Designing a nanobody against an ArsR family regulator

Our target is an ArsR family transcriptional regulator from Lachnospiraceae: MSEETLFELTDLFKILGDPTRIKLILLLANREYCVSELADQIGTTHSAISHQLSLLRAKRLLYKRKSGRQIYYTLAKRKIIILIEAGQMILKQKDSESVKH

Our starting nanobody, numbered sequentially along its chain, is: QVQLVESGGGPVEAGGSLRLSCAASGRTSSIDNMAWFRQAPGKEREFLSVLNLPINIASIADSVKGRFTMSRDPAKITVYLQMNGLKPEDTAVYYCAAQRGGRSRSLRRWSSYGDWGQGTQVTVSS

Predicted starting complex, target first:
């Protein structure tokens, strides 16, 4: 693994290290949303959600599109869901010998 | 054709607890969100909580945060509202609502929901 890939991988995991960003990724994998819907889903402010969406877009994890007066977001790199699901599987394991799928 | 049936309401003393249930039937695969509202006499419907069914996340209105929680049955389309520390001000008809797929500008507005239960009365005595 190159140093470049190691840093890129680390950066990707830092994105997943936030509960709001995990919730946003899971919601956006399911369908598109505007900021107001996402704020209501998560129970926080429009500005807090807008900030998190800009971070995810800067990492090219989201698409956005304009429809009427609203901007809608969808998940661009859907394979990131695999990482979240693998994390859930690890957390469901009790003190067992196996960590394989 | 989604049918919603609330249950679990009734009289309760102040400080008590109730758990409301809402069972969904019919074409439930199209439901994105389920929500709880309440309506006291002479008032508009008040948003309490919403749960995203596909990913099982919920949010609660600030007015009842810390006392009310929303959850779902993992096996069926049934959602719950656990109400603790009930006050006489919580006396209302409690409604379950469902929003089928599509865009909505706000999940806190009753007009964003197309399917409604008949309501269940909660009466909190002092």

Every structure and binding outcome here comes from computation, and none has been measured.

The first trial puts valine in place of the binder's Ile57 and aspartate in place of Ser104, and predicted binding gets much worse. Ile57, in CDR2, rests against the target's Leu27, while Ser104, in CDR3, grazes its Glu37. The variant has no reliable pose, but valine may fall short, or aspartate may repel the glutamate. The starting design remains the running best.

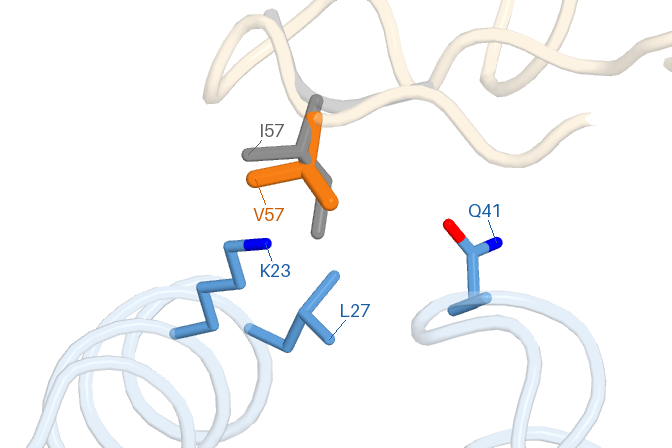
Valine in place of Ile57 near the target's Lys23, Leu27 and Gln41, with the old side chain gray, the new one orange and target residues blue. Each close-up shows one of several predicted models, with close polar atoms joined by dashes; the description keeps to bonds found in a majority of the models.

Next to the running best, a variant with leucine in place of Asn52 and histidine in place of Ser104 is predicted to bind far worse. Asn52, in CDR2, lies against the target's Leu27 and Gln41 and hydrogen-bonds to its Tyr33. Leucine cannot make that bond, though without a dependable pose we cannot blame either substitution.

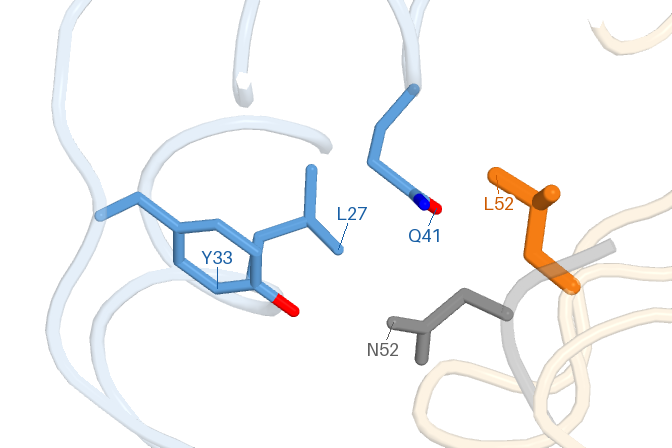
Leucine in place of Asn52, with the target's Leu27, Tyr33 and Gln41.

With isoleucine in place of Asn52 and lysine in place of Arg108, the modelled grip loosens sharply. No convincing complex emerges. Lysine keeps the charge of Arg108, which leans on the target's Asp40, so suspicion falls more on position 52.

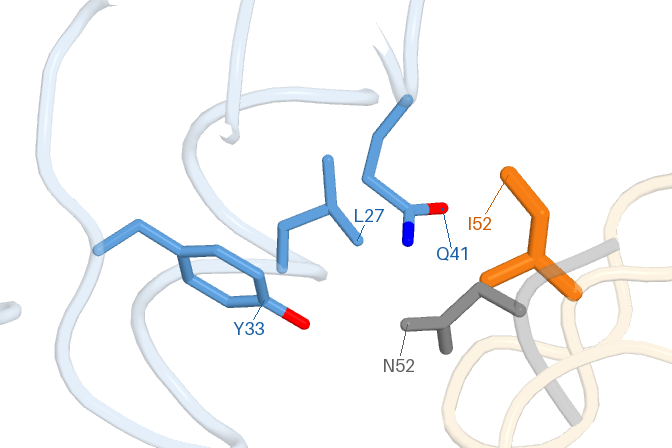
Isoleucine in place of Asn52, with the target's Leu27, Tyr33 and Gln41.

Now, when it comes to leucine in place of Ile57, predicted binding stays about where it was. Leucine still covers the target's Leu27 and also reaches Lys23. Elsewhere, hydrogen bonds form to the target's Arg31 and Glu37, while a contact with its Gln70 goes. We keep the starting design.

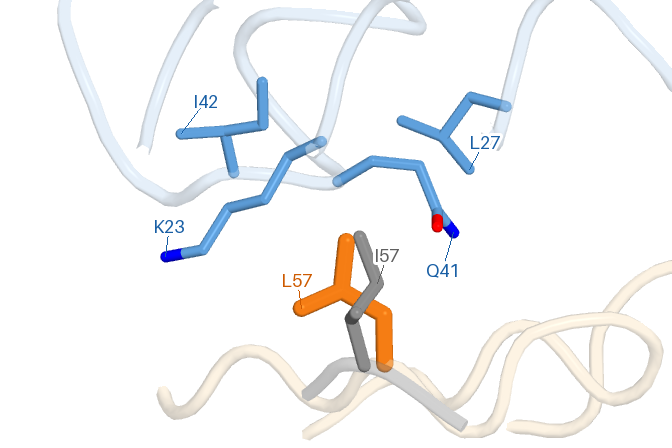
Leucine in place of Ile57, with the target's Lys23, Leu27, Gln41 and Ile42.

A variant with methionine in place of Ile55 and phenylalanine in place of Leu107 is expected to bind worse than the running best. Methionine keeps isoleucine's contacts with the target's Leu26 and Leu27 and adds Lys23. But phenylalanine only skims the target's Asp40 and Gln41, where leucine packed and bonded to Asp40 through its backbone. The pose shifts, perhaps to accommodate the ring, and the binder's Asn33 and Asn52 lose their hydrogen bonds.

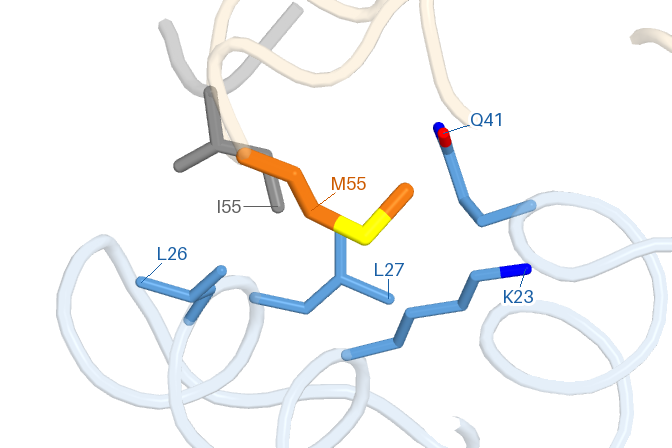
Methionine in place of Ile55, with the target's Lys23, Leu26, Leu27 and Gln41.

With tyrosine in place of Gln99, the computed grip neither tightens nor loosens appreciably. This CDR3 glutamine only brushes the target's Arg31, and tyrosine finds no lasting partner, so little seems to be at stake.

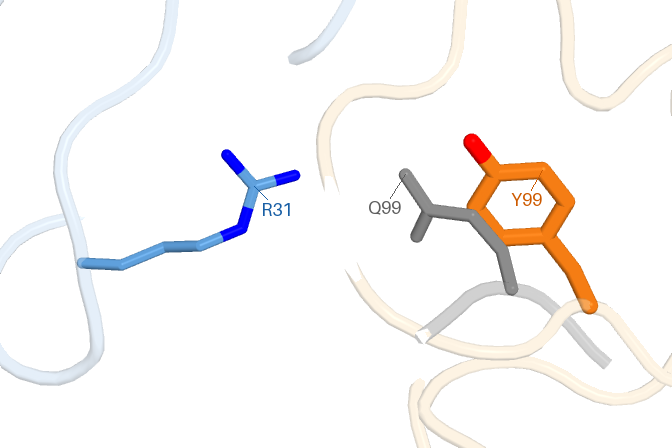
Tyrosine in place of Gln99, with the target's Arg31.

When it comes to arginine in place of Asn52 and isoleucine in place of Ala58, predicted binding gets much worse. Both positions lie by the target's Gln41, which the alanine hardly meets. Larger side chains may crowd this spot, but there is no trustworthy pose to check.

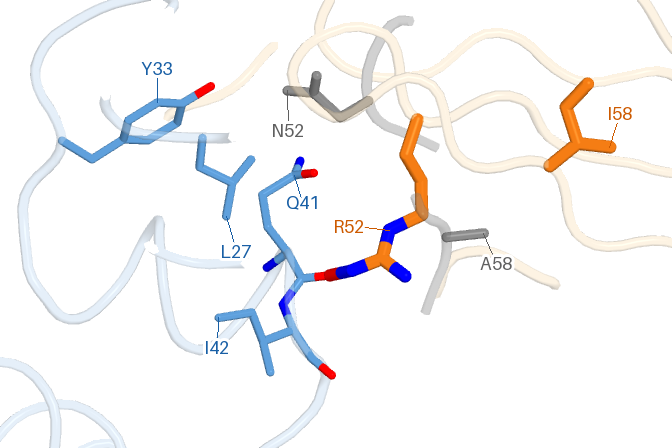
Arginine in place of Asn52 and isoleucine in place of Ala58, with the target's Leu27, Tyr33 and Gln41.

Next to the running best, the variant with aspartate in place of Asn52 and alanine in place of Ser59 binds far worse in the prediction. Again the pose is unresolved. Aspartate keeps asparagine's size but trades its hydrogen-bond donor for a charge, and alanine lacks the hydroxyl that bonds to the backbone of the target's Asp40. Either could matter.

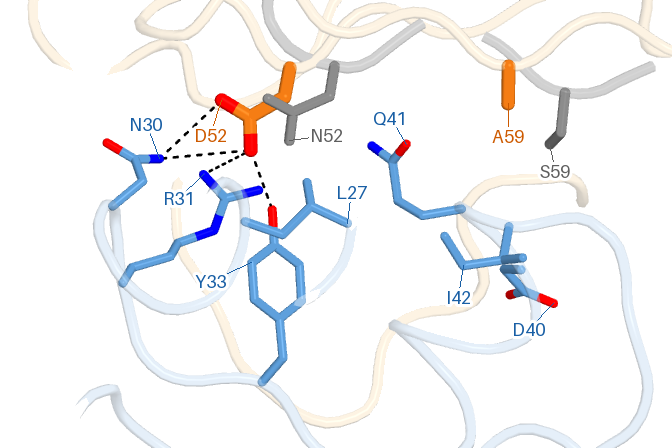
Aspartate in place of Asn52 and alanine in place of Ser59, with target residues including Tyr33, Asp40 and Gln41.

With tyrosine in place of Gly102 and serine in place of Leu107, the predicted grip is essentially unchanged. Glycine's backbone bond to the target's Arg31 gives way to tyrosine lying against Arg31, Tyr33 and Glu37 and bonding to the backbone of the target's Glu32. Serine trades leucine's packing for another hydrogen bond to the target's Asp40. Some CDR2 contacts go, so gains and losses may cancel, and neither substitution is kept.

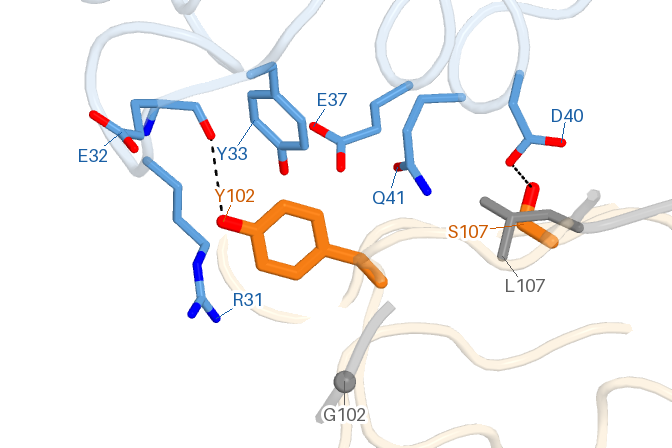
Tyrosine in place of Gly102 and serine in place of Leu107, with the old binder laid onto the new pose near the target's Arg31, Tyr33, Glu37 and Asp40.

Now, with glutamate in place of Asp32 and lysine in place of Ser104, predicted binding gets better. In CDR1, the longer acid keeps the salt bridge to the target's Arg31, although it approaches the like-charged Glu37. Lysine settles against Glu37 and bonds to it through the backbone, where serine hardly reached. That may outweigh the loss of the bond from Asn52 to the target's Tyr33. The pair goes forward as the running best.

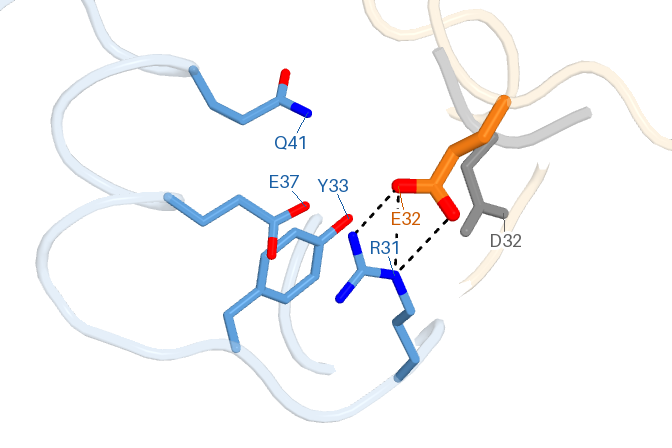
Glutamate in place of Asp32, with the target's Arg31, Tyr33, Glu37 and Gln41.

Against this running best, leucine in place of Ile57 with serine in place of Leu107 is predicted to bind better. Position 57 touches the target's Lys23 and Leu27 either way, and serine largely gives up leucine's hold around Asp40. The gain may come from neighbours, since Asn52 now bonds to the target's Gln41 and Arg108 to the backbone of its Asp40. Both substitutions appeared in earlier neutral trials, so context seems to matter. We carry both forward.

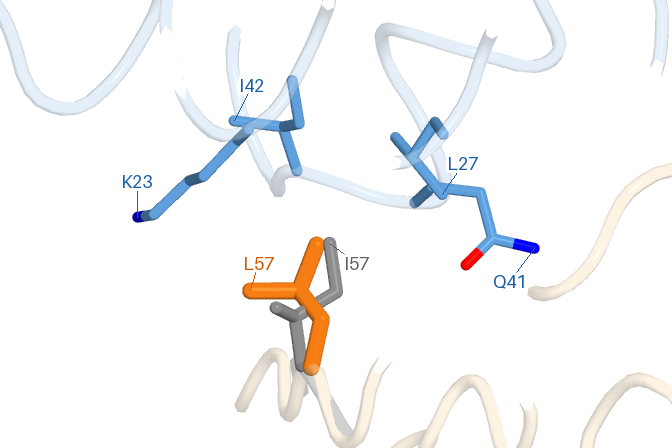
Leucine in place of Ile57, with the target's Lys23, Leu27, Gln41 and Ile42.

With threonine in place of Asn33 and arginine in place of Asn52, the modelled grip loosens dramatically, leaving no credible pose. Both asparagines hydrogen-bond to the target's Gln41, and their replacements probably have the wrong reach for it.

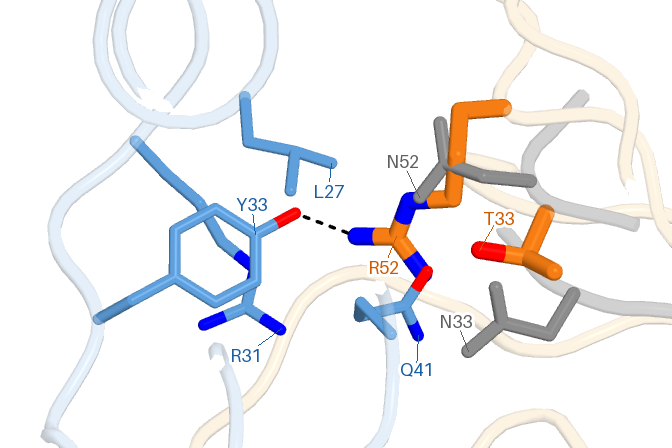
Threonine in place of Asn33 and arginine in place of Asn52, with the target's Leu27, Arg31, Tyr33 and Gln41.

When it comes to glycine in place of Lys104, predicted binding gets better. Lysine has by now moved against the target's Gln70, whereas glycine restores a backbone hydrogen bond to Glu37. This substitution stands alone, so it earns the credit, perhaps because its flexibility lets the backbone approach. It joins the running best.

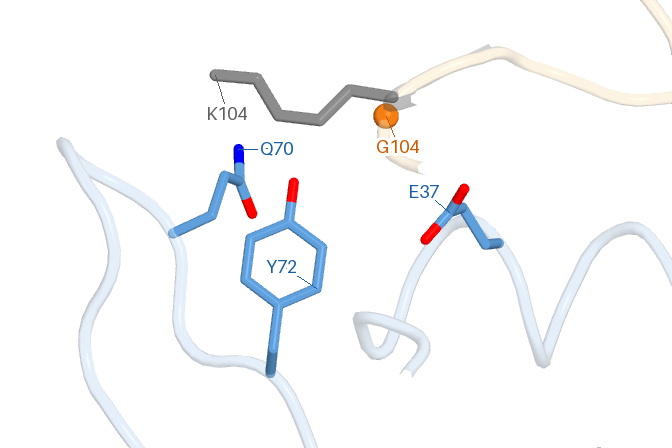
Glycine in place of Lys104, with the target's Glu37, Gln70 and Tyr72.

Next to the running best, tyrosine in place of Arg105 with leucine in place of Ser106 is expected to bind worse. Position 105 only grazes the target's Glu37 either way. Leucine meets Glu37 but forfeits serine's hydrogen bond to the target's Asp40, a plausible cost on an acidic surface. The binder's Gly102 also loses its bond to Arg31.

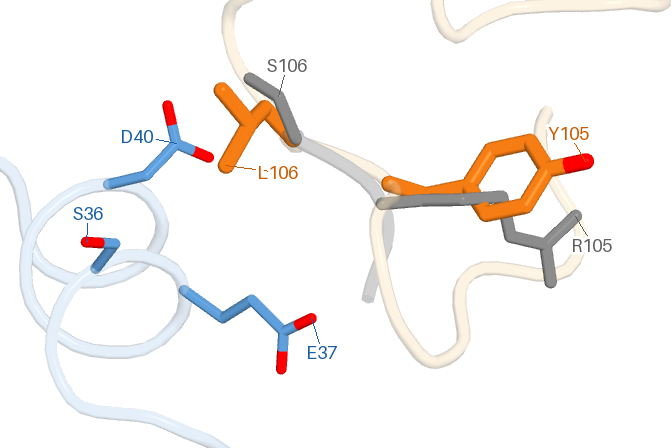
Tyrosine in place of Arg105 and leucine in place of Ser106, with the target's Ser36, Glu37 and Asp40.

With glycine in place of Ser111, the computed grip holds about steady. Neither residue keeps up any contact with the target from this part of CDR3, and the serine stays.

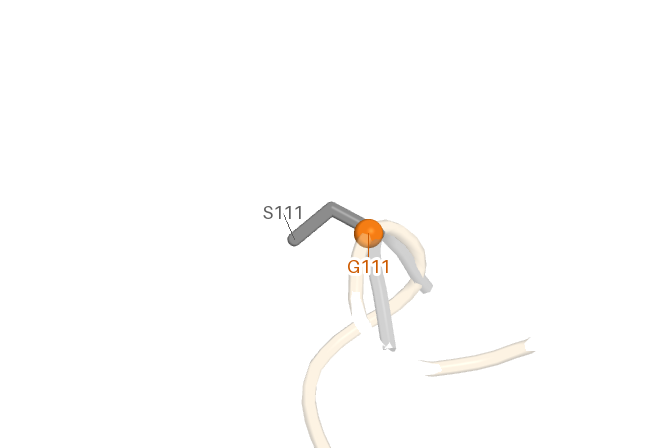
Glycine in place of Ser111, with no target residue close enough to draw.

Now, with lysine in place of Leu57 and histidine in place of Arg105, predicted binding gets much worse. We have no reliable pose. Arg105 has little contact to lose, so the likelier trouble is a positive charge beside the target's Lys23 and hydrophobic Leu27.

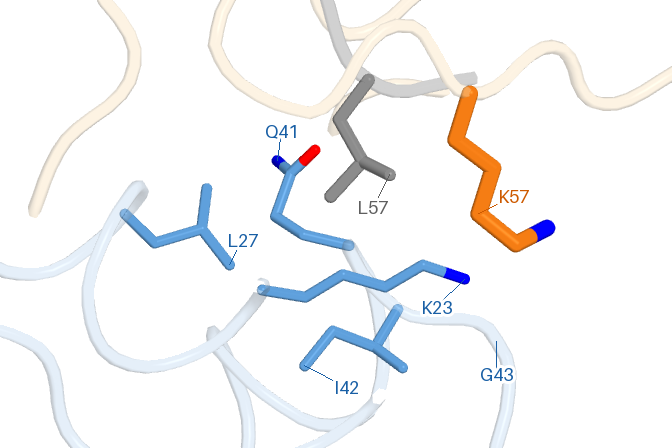
Lysine in place of Leu57, with target residues including Lys23, Leu27 and Gln41.

A variant with aspartate in place of the binder's Glu32 and isoleucine in place of Leu57 is predicted to bind worse than the running best. Both are returns to starting residues. The salt bridge to the target's Arg31 survives, but position 57 slides from the target's Leu27 to Leu26 while still touching Lys23. That slide may matter, though the pair cannot be separated.

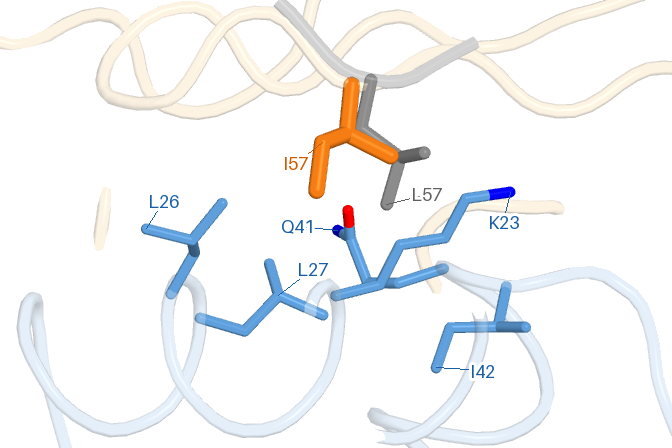
Isoleucine in place of Leu57, with target residues including Lys23, Leu26 and Leu27.

With leucine in place of Pro54 and valine in place of Ser59, the modelled grip loosens. Leucine makes fuller contact with the target's Asn30, and valine meets its Ile42 and Gly43, giving up serine's bond to the Gln41 backbone. Despite new hydrogen bonds elsewhere, Asn52 and Leu57 both leave the target's Leu27, which may be the greater cost.

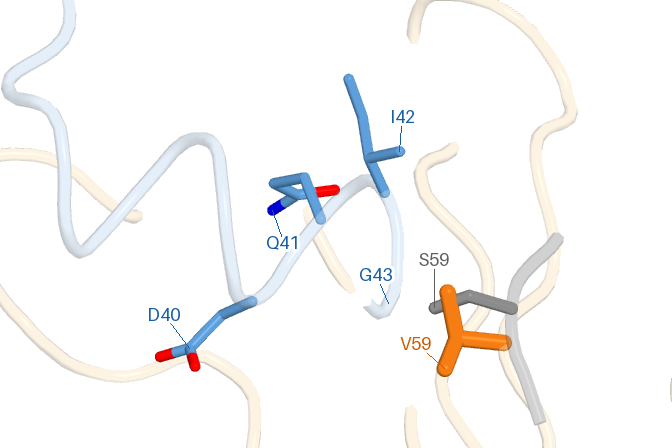
Valine in place of Ser59, with the target's Asp40, Gln41, Ile42 and Gly43.

When it comes to leucine in place of Asn33 and aspartate in place of Arg108, predicted binding gets much worse. Leucine touches the target's Asp40 and Gln41 but loses the hydrogen bond to Gln41. Aspartate abandons arginine's hold on Asp40, plausibly through charge repulsion. The pose shifts, and the binder's Arg103 loses its salt bridge to the target's Glu32.

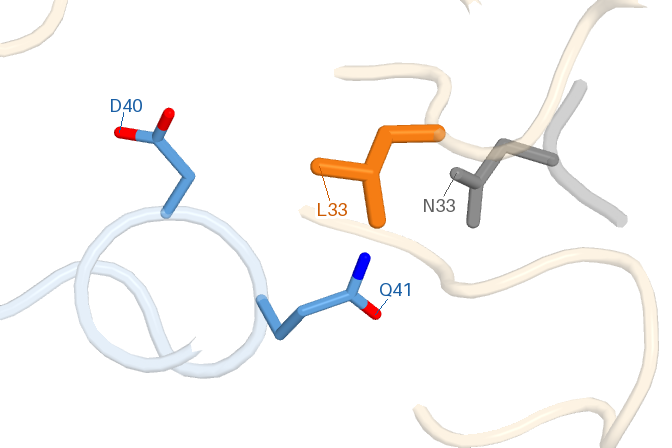
Leucine in place of Asn33, with the target's Asp40 and Gln41.

The best design overall carries Glu32, Leu57, Gly104 and Ser107, and is predicted to bind far better than the start: QVQLVESGGGPVEAGGSLRLSCAASGRTSSIENMAWFRQAPGKEREFLSVLNLPINLASIADSVKGRFTMSRDPAKITVYLQMNGLKPEDTAVYYCAAQRGGRGRSSRRWSSYGDWGQGTQVTVSS

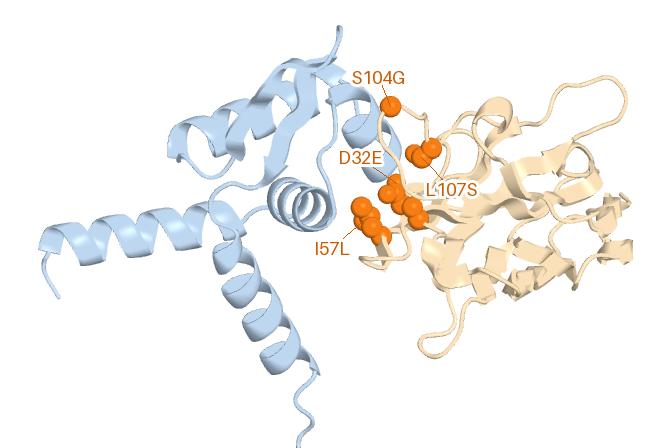
The final complex, with the target pale blue, the binder pale orange and side chains that differ from the start as orange spheres.

So what does this target want? The predictions favor hydrophobic side chains over its helical Leu26 and Leu27, supplied by the binder's Ile55 and Leu57. Around its Gln41 they favor small, neutral hydrogen-bonding residues, namely Asn33, Asn52 and Ser59. Its Arg31 takes a salt bridge from the binder's Glu32 and a backbone bond from Gly102. Its acidic residues are served by CDR3, with Arg103 on the target's Glu32, Gly104 on Glu37, and Ser106 and Arg108 on Asp40.

The predictions argue against replacing Asn52, placing a positive charge at 57, pointing acids at the target's acids, or trading the hydrogen bonds at 33, 59 and 106 for hydrophobic bulk. Those warnings come from paired substitutions, so each is an inference. The clearest single lesson is at position 104, where the predictions favor glycine, apparently letting the backbone do the work.